A patch of protein made of short helices and loops poses an awkward chemical problem. Small nonpolar side chains lie among acidic groups and exposed backbone, so a binder has to cover the greasy parts without depriving the polar ones of partners. Here the patch belongs to a cytochrome c from Alphaproteobacteria, and the binder is a nanobody. Nothing below is measured in a lab: the structures and the effects on binding are all computational predictions.

The target: MAGLALAGAAITWAFAPSGGSDVRIAEGRALYAEHCAACHGANLEGQPNWKERLPSGRLPAPPHDETGHTWHHSDRQLIAITKHGPGALVPGYESDMPGFAGVLTDAEIEAVLAYIKSTWPEREHAFQEQRTRADPGP

The starting nanobody: QVQLVESGGGLVQPRGSLRLSCAASGFISSFSFVSWYRQAPGKEREMVSTIFLKSGRTNYSDSVKGRFTISRDNAKNTVYLHMNSLKPEDTAVYYCNARSPADSPWGQGTQVTVSS

Predicted structure:
């Protein structure tokens, strides 16, 4: 509902009474704080110098806010990365991010992603929704 | 400031078991999660298992899933790695790492050798 993905009409309804979306975002916030924030930042800011490789050759955890690249990915891609790590998209990619399949349920992963998306400005949110429409999944 | 000390490594026969300990000098529960890593000779360090300290949820790499169990004892400020059905491929130095927004200490490592 947030942002331009619903063509302005969604903006005019931002405060409509809703139990499901608000509850999911609140759940996602709590799950993010516990499972993601230590690496991706309590304010979604990522690690310092996240664009520069560590001595290991791996990249630090990137931001999940608008300054990072999370909003460039479809829902299918974000779910795959969260479940199985970044290697799910790029075979052979070495990462310190664990896969969360078996740690978080599918609904919990969706809740975390809903929280992350809820923090984005409208442009980034709309861009990501377009990515998702273009990549509807299996 | 918080120090982690691994122990429990050693030489073990194939199909044997070991329990590694990661003891913290302060409250282990002040961290978000603790992970075990291992590094075999000539290989990159890899994550083995993680425990999230508030929820108790756990994660395992595919290579150890079903054989290793991570657990914690908050009263003793200790995280354990219970290793069963050990294989020569499990031979490595095992390290624990705790993470919080403020601190990410590592232990010194403990050697596990599974005879071939």
């Amino acid at each position: 509902m947030a942002g331009l993905a619903l063509a302005g009409a969604a903006i005019t309804w931002a405060f409509a009474p809703s139990g499901g979306s608000d509850v999911r975002i609140a759940e996602g916030r709590a799950l993010y704080a516990e499972h993601c924030a230590a690496c991706h930042g309590a304010n979604l800011e990522g690690q310092p110098n996240w664009k520069e490789r560590l001595p290991s050759g791996r990249l630090p955890a990137p931001p999940h806010d608008e300054t990072g690249h999370t909003w460039h990915h479809s829902d299918r891609q974000l779910i795959a990365i969260t479940k199985h790590g970044p290697g799910a998209l790029v075979p052979g990619y070495e990462s310190d991010m664990p896969g969360f399949a078996g740690v978080l349920t599918d609904a919990e992963i969706e809740a975390v992603l809903a929280y992350i998306k809820s923090t984005w400005p409208e442009r980034e949110h709309a861009f990501q929704e377009q990515r998702t429409r273009a990549d509807p999944g299996p | 400031q918080v120090q982690l000390v691994e122990s429990g490594g050693g030489l073990v026969q194939p199909r044997g078991s070991l329990r590694l300990s990661c003891a913290a000098s302060g409250f282990i529960s002040s961290f978000s999660f603790v992970s075990w890593y291992r590094q075999a000779p000539g290989k990159e360090r890899e994550m083995v298992s993680t425990i999230f300290l508030k929820s108790g949820r756990t994660n395992y790499s595919d290579s150890v899933k079903g054989r290793f169990t991570i657990s914690r004892d908050n009263a003793k400020n200790t995280v354990y790695l219970h290793m069963n059905s050990l294989k020569p491929e499990d031979t490595a130095v095992y390290y624990c790492n705790a993470r919080s927004p403020a601190d990410s200490p590592w232990g010194q490592g403990t050697q596990v050798t599974v005879s071939s």

Numbering runs sequentially along each chain and follows no antibody scheme. CDR1, CDR2 and CDR3 are the nanobody's variable loops, and the framework is the scaffold that holds them. Each step makes one or more substitutions in the best design so far and is compared with it.

Does binding get better or worse with Ser32Thr, in CDR1? Worse, most likely. The serine only grazes the target's Glu34 and Ala38, and with threonine the model cannot place the binder reliably. So slight a contact does little to explain the setback. The starting design stays.

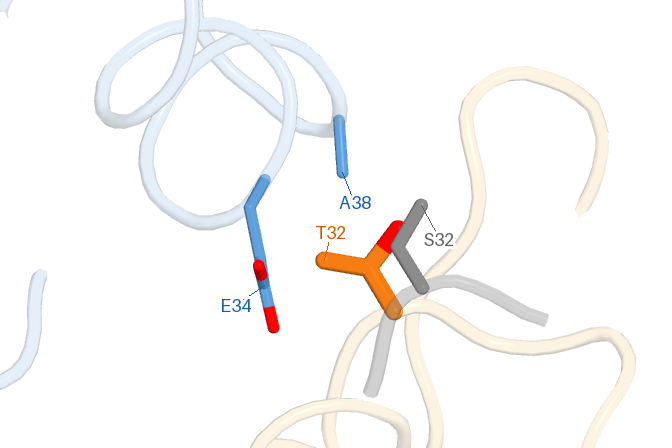
Ser32Thr beside the target's Glu34 and Ala38, with the old side chain in gray, the new one in orange and target residues in blue. The close-ups each come from a single predicted structure, whose polar contacts are dashed; the text follows the consensus of the predictions, so the two can differ.

Do Phe33Met in CDR1 and Asn59Ser in CDR2 enhance binding? Yes, the prediction improves, and both are kept. Methionine touches the target's Cys39 more lightly than phenylalanine does, while serine keeps the hydrogen bond to the backbone of Gly99 but gives up packing on Val103. Meanwhile, the binder's framework gains contacts: Tyr37 meets the target's Asp96, and Met47 meets Asp96 and Pro98. Slimmer side chains may let the framework settle closer, though neither substitution can take the credit alone.

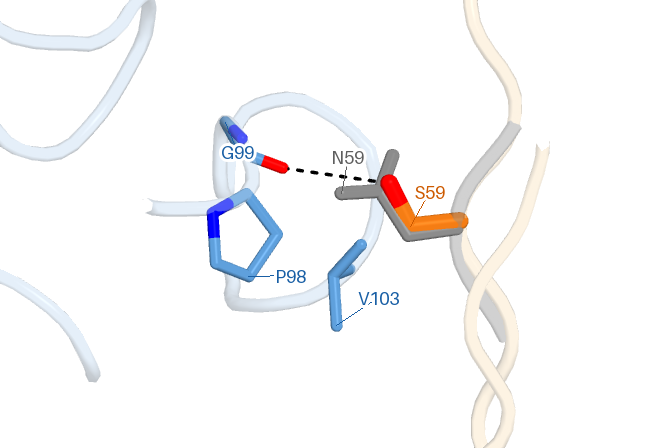
Asn59Ser with the target's Pro98, Gly99 and Val103.

Would binding stay the same with Ser59Arg plus Arg99Lys and Ser100Ala in CDR3? No, it is predicted to fall sharply. Beforehand, Ser59 bonds to the target's backbone, Ser100 brushes its Ala38, and Arg99 packs on its Cys39 and forms a salt bridge with Asp96. The variant has no dependable binding position. Lysine keeps the charge but lacks arginine's broad hydrogen-bonding tip, which is only one of several possible causes.

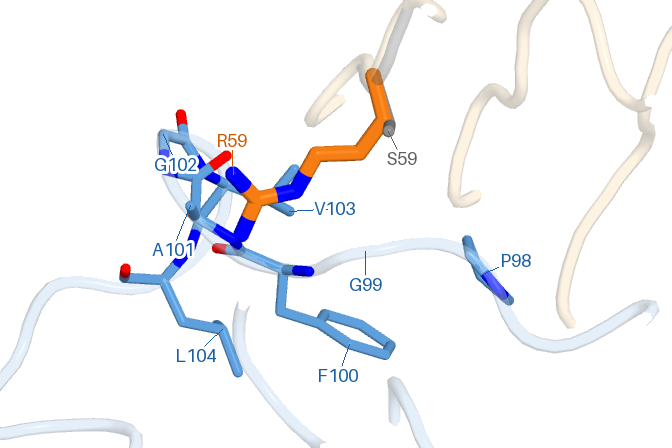
Ser59Arg, laid onto the earlier design's pose, near target residues Pro98 through Leu104.

Would Ser59Asp with Arg99Thr be a step backward? Yes, a long one, the model predicts. It again finds no clear arrangement of the two proteins. Threonine cannot replace arginine's salt bridge to the target's Asp96, and aspartate cannot normally donate a hydrogen bond as Ser59 can. Either could matter.

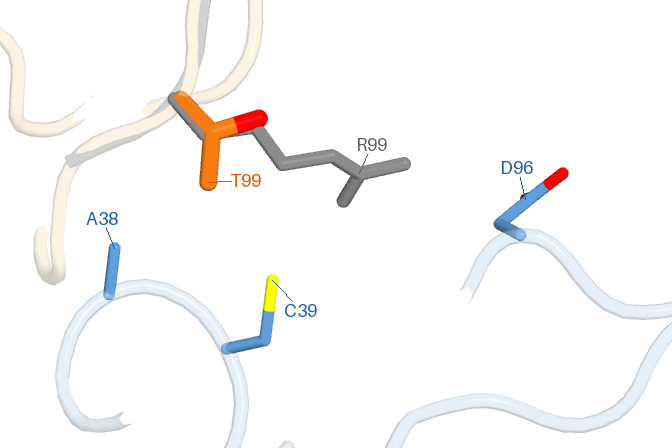
Arg99Thr, laid onto the earlier design's pose, with the target's Ala38, Cys39 and Asp96.

Which way does binding move with Phe52Leu, in CDR2? Far downward, most likely. The phenylalanine rests against the target's His35, Phe100 and Val103, bridging a helix and a loop. With leucine, the placement becomes uncertain. Being hydrophobic is apparently not enough here, and the flat ring may be what fits these neighbors.

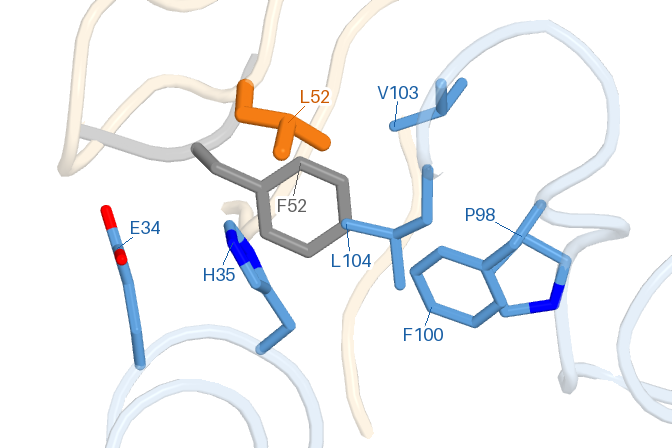
Phe52Leu among the target's His35, Pro98, Phe100 and Val103.

Does Phe52Ile strengthen binding? No, predicted binding is much weaker. Isoleucine branches closer to the backbone than leucine, but it too leaves the complex poorly defined. Neither shape seems able to stand in for a ring against the target's His35 and Phe100.

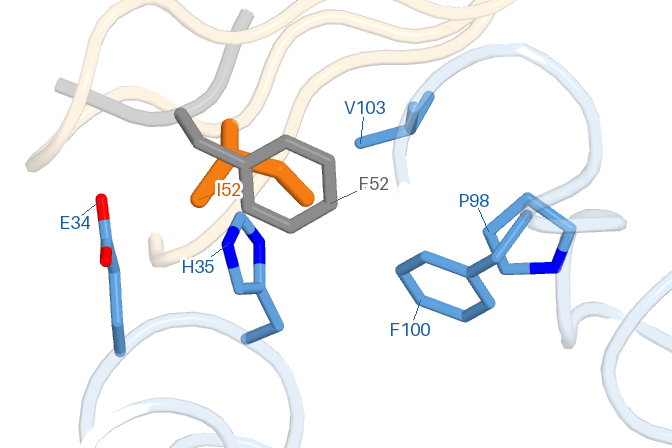
Phe52Ile with the target's His35, Phe100 and Val103.

If Thr50Gly in CDR2, Ser59Trp and Ser100Met were the only differences, would binding hold steady? No, a large drop is expected. Thr50 and Ser100 make glancing contacts with the target's Pro98 and Ala38, Ser59 bonds to its Gly99, and the variant yields no trustworthy complex. Tryptophan could crowd that backbone and glycine could loosen the binder, but these effects cannot be separated.

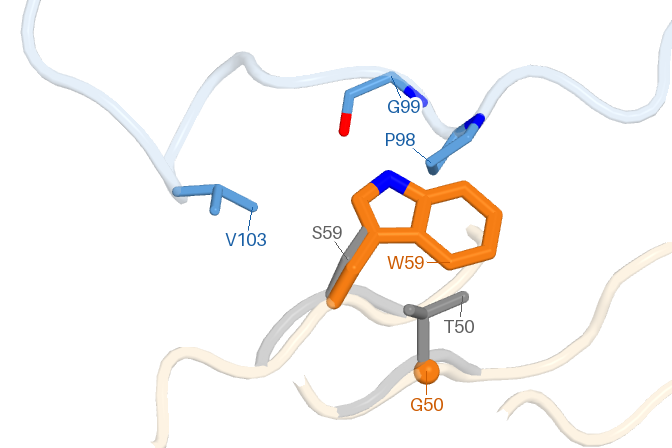
Ser59Trp and Thr50Gly, laid onto the earlier design's pose, beside the target's Pro98, Gly99 and Val103.

Is Ser32Pro a setback? Yes, modelled binding worsens. Proline packs on the target's Ala38, which serine only skims, but the binder's Tyr37 loses its contact with Asp96. The binder's Glu44 also parts from the target's Glu94, ending both a contact and a likely repulsion. Proline's rigid backbone may shift the binder, so that a local gain costs packing elsewhere.

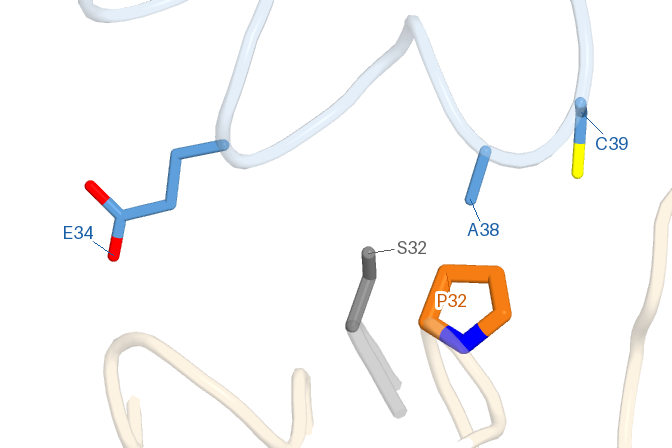
Ser32Pro near the target's Glu34, Ala38 and Cys39.

Is binding better or worse with Pro101Met, in CDR3? Better, most likely, and the substitution carries forward. Proline packs on the target's Ala38 alone, whereas methionine reaches Ala37, Ala38 and Ala42. A long, flexible, nonpolar side chain seems well suited to a surface of small methyl groups. The binder's Tyr37 also trades packing for a hydrogen bond with the target's Asp96, and the binder's Glu44 moves away from the target's like-charged Glu94.

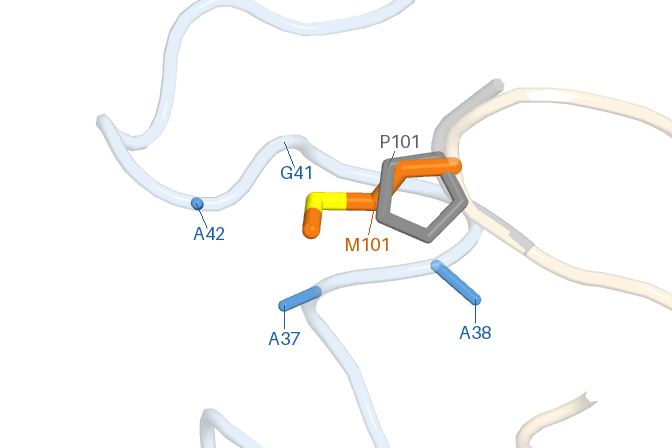
Pro101Met with the target's Ala37, Ala38, Gly41 and Ala42.

Do Lys54Arg and Arg57Asn, both in CDR2, improve binding? No, they are predicted to reduce it greatly. Lys54 lies against the target's Glu34. Arg57 packs on its Val103 and Leu104, hydrogen-bonds to the Val103 backbone and pairs with Glu108. After the swap, no convincing fit emerges. Short, neutral asparagine may lack the necessary reach, although the change at 54 could share the blame.

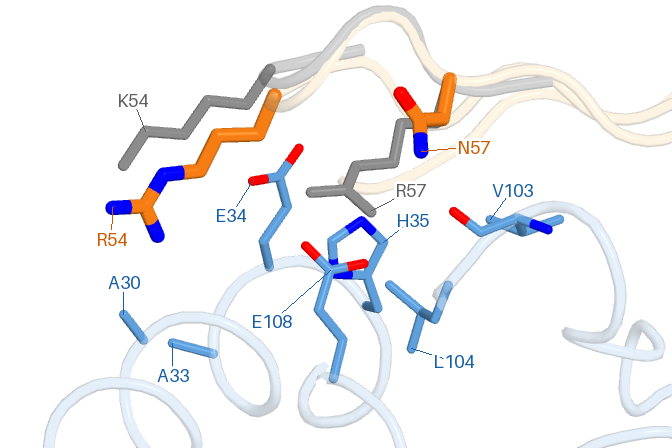
Arg57Asn and Lys54Arg, laid onto the earlier design's pose, near the target's Glu34, Val103, Leu104 and Glu108.

Would Ser55Gly in CDR2 with Ser100Val leave binding unchanged? No, computed binding falls steeply. Ser55 hydrogen-bonds to the target's Glu34 through both backbone and side chain, Ser100 just reaches Ala38, and the variant's position is unresolved. Glycine removes a hydroxyl and adds flexibility, while valine adds bulk next to the backbone, so either loop could be disturbed.

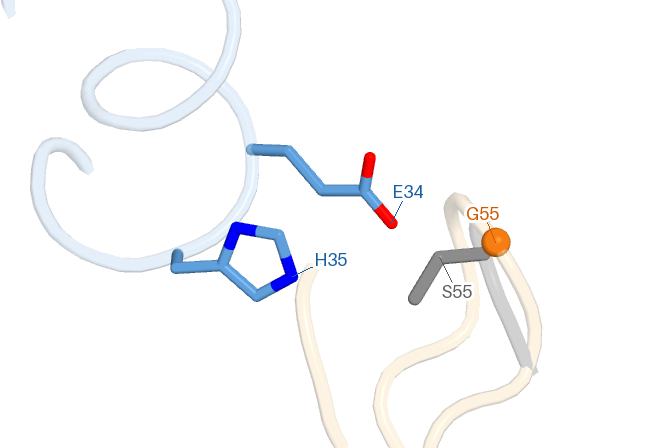
Ser55Gly, laid onto the earlier design's pose, beside the target's Glu34 and His35.

Would Arg57Met with Ser59Arg set the binder back? Yes, by a wide margin in the prediction. Methionine offers length but no charge to pair with the target's Glu108, and arginine replaces a serine that now only lightly touches Gly99 and Val103. The model cannot settle on a complex. Moving the positive charge two positions along does not appear to compensate.

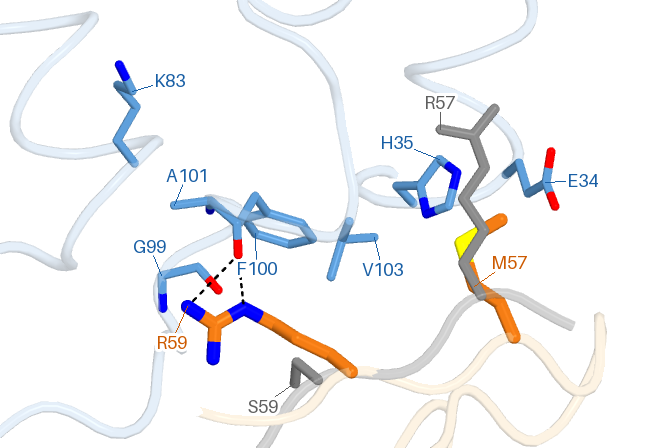
Arg57Met and Ser59Arg near the target's His35, Gly99, Phe100 and Val103.

How does binding respond to Ser100Leu? It gets much worse, most likely. Leucine grazes the target's Ala38 just as serine does, but the binder's neighboring Met101 loses its hold on Ala42. The binder's Arg99 regains a salt bridge with the target's Asp96, and the binder's Glu44 returns to the target's like-charged Glu94. Position 100 may matter mainly for how it shapes CDR3.

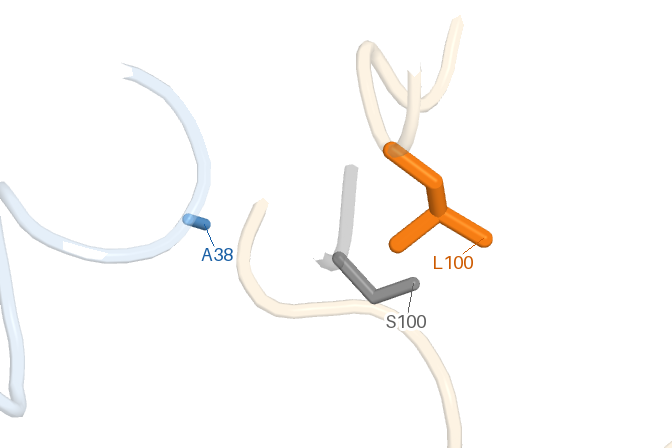
Ser100Leu beside the target's Ala38.

Do Ser32Thr, Arg57Lys and, in CDR3, Ser104Asn enhance binding? Yes, according to the model, and all three are kept. Thr32 packs on the target's Ala38, and Lys57 still packs on Val103, while the binder's position 104 has no lasting contact before or after. Arginine's hydrogen bond, salt bridge and contact with the target's Leu104 disappear, as do the bonds from the binder's Ser55 to the target's Glu34. The binder's Glu46 also approaches the target's Glu94. These mostly unfavorable-looking changes do not explain the gain. Ser32Thr alone hurts the starting design, so its effect may depend on context, or its companions may outweigh it.

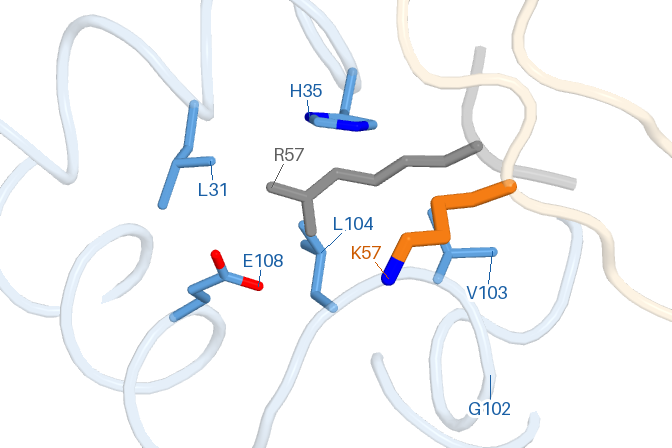
Arg57Lys with the target's His35, Val103, Leu104 and Glu108.

With Ser100Thr as the only difference, would binding remain the same? No, it is expected to decrease greatly. Threonine keeps the hydroxyl and the faint contact with the target's Ala38, yet the binder's Met101 lets go of Ala42, as it does with leucine at 100. One extra methyl group may be enough to displace the loop.

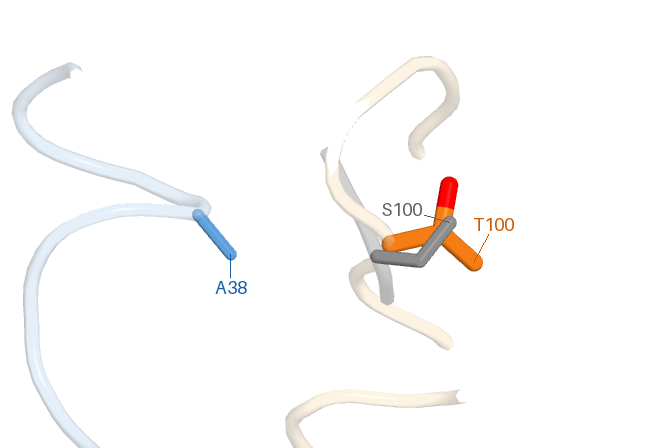
Ser100Thr next to the target's Ala38.

Would Thr50Ala and Thr58Ala, both in CDR2, be a step backward? No, they are a predicted step forward, and both stay. Position 50 eases from packing on the target's Pro98 to a light touch, while position 58 skims Gly102 and Val103 as before. No new contact accounts for the benefit, though smaller side chains might help the surfaces seat together.

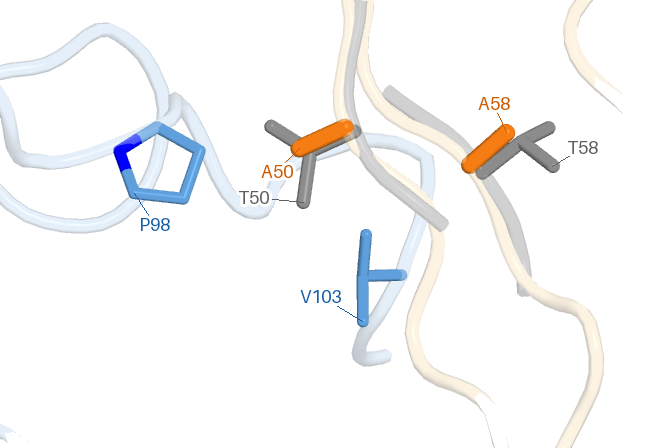
Thr58Ala and Thr50Ala with the target's Pro98 and Val103.

Does binding get better or worse with Ser30Asp in CDR1 and Leu53Ile in CDR2? Most likely neither. These positions make no persistent contact with the target in either version, which may be why a new charge and a different branching pattern matter so little. The best design so far is retained.

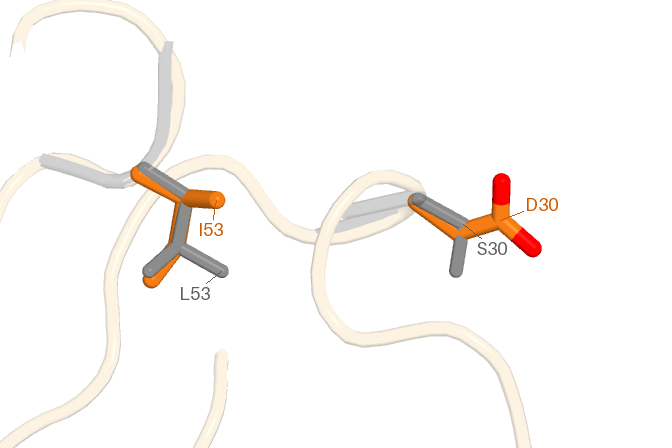
Ser30Asp and Leu53Ile, with no target residue close enough to be drawn.

Do Phe52Trp and Lys57Ser enhance binding? No, the model predicts a severe reduction. Phe52 nestles among the target's His35, Pro98, Phe100 and Val103, and Lys57 lies along Val103. The variant cannot be positioned with any certainty. Tryptophan may be too large and serine too short, but the pairing leaves the cause open.

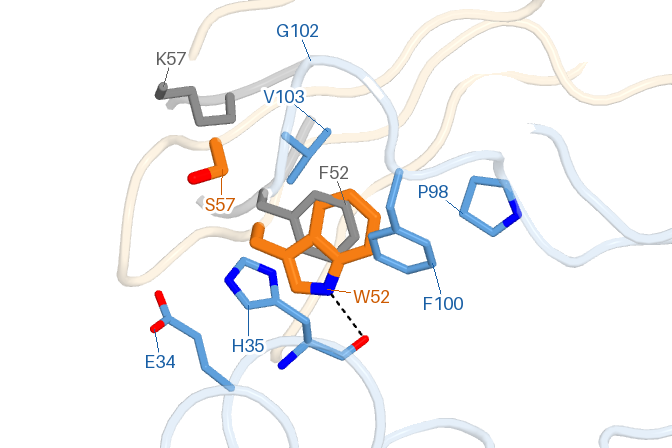
Phe52Trp and Lys57Ser near the target's His35, Pro98, Phe100 and Val103.

The best design overall therefore carries Ser32Thr, Phe33Met, Thr50Ala, Arg57Lys, Thr58Ala, Asn59Ser, Pro101Met and Ser104Asn. It is predicted to bind far better than the start, and the model is confident about its interface.

Its sequence: QVQLVESGGGLVQPRGSLRLSCAASGFISSFTMVSWYRQAPGKEREMVSAIFLKSGKASYSDSVKGRFTISRDNAKNTVYLHMNSLKPEDTAVYYCNARSMADNPWGQGTQVTVSS

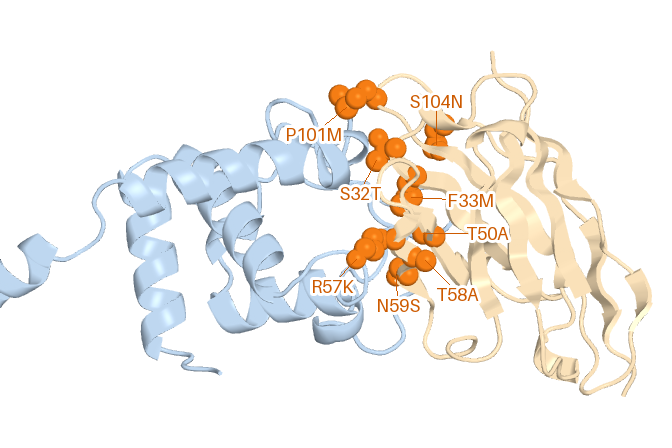
The whole final complex, with the target in pale blue, the binder in pale orange and side chains that differ from the start as orange spheres.

What does this target want from a binder? The predictions favor phenylalanine at binder position 52, against the target's His35, Pro98, Phe100 and Val103, and a long nonpolar side chain at 101, across its Ala37, Ala38 and Ala42. The binder's Met33 and Met47 add cover for the target's Pro98, and the binder's Lys54 packs on the target's Glu34. Hydrogen bonds complete the interface: the binder's Tyr37 to the target's Asp96, Arg45 to Arg58, Ser59 to the Gly99 backbone, and Arg99 to Gln47 and the Ala38 backbone.

The predictions also lean toward a long, positive side chain at binder position 57, a small neutral polar one at 59, arginine at 99 and alanines at 50 and 58, although that evidence comes from combined substitutions. They argue most clearly against leucine or isoleucine at 52, proline at 32, and leucine or threonine in place of Ser100, a residue that hardly meets the target but seems to keep its neighbor in position.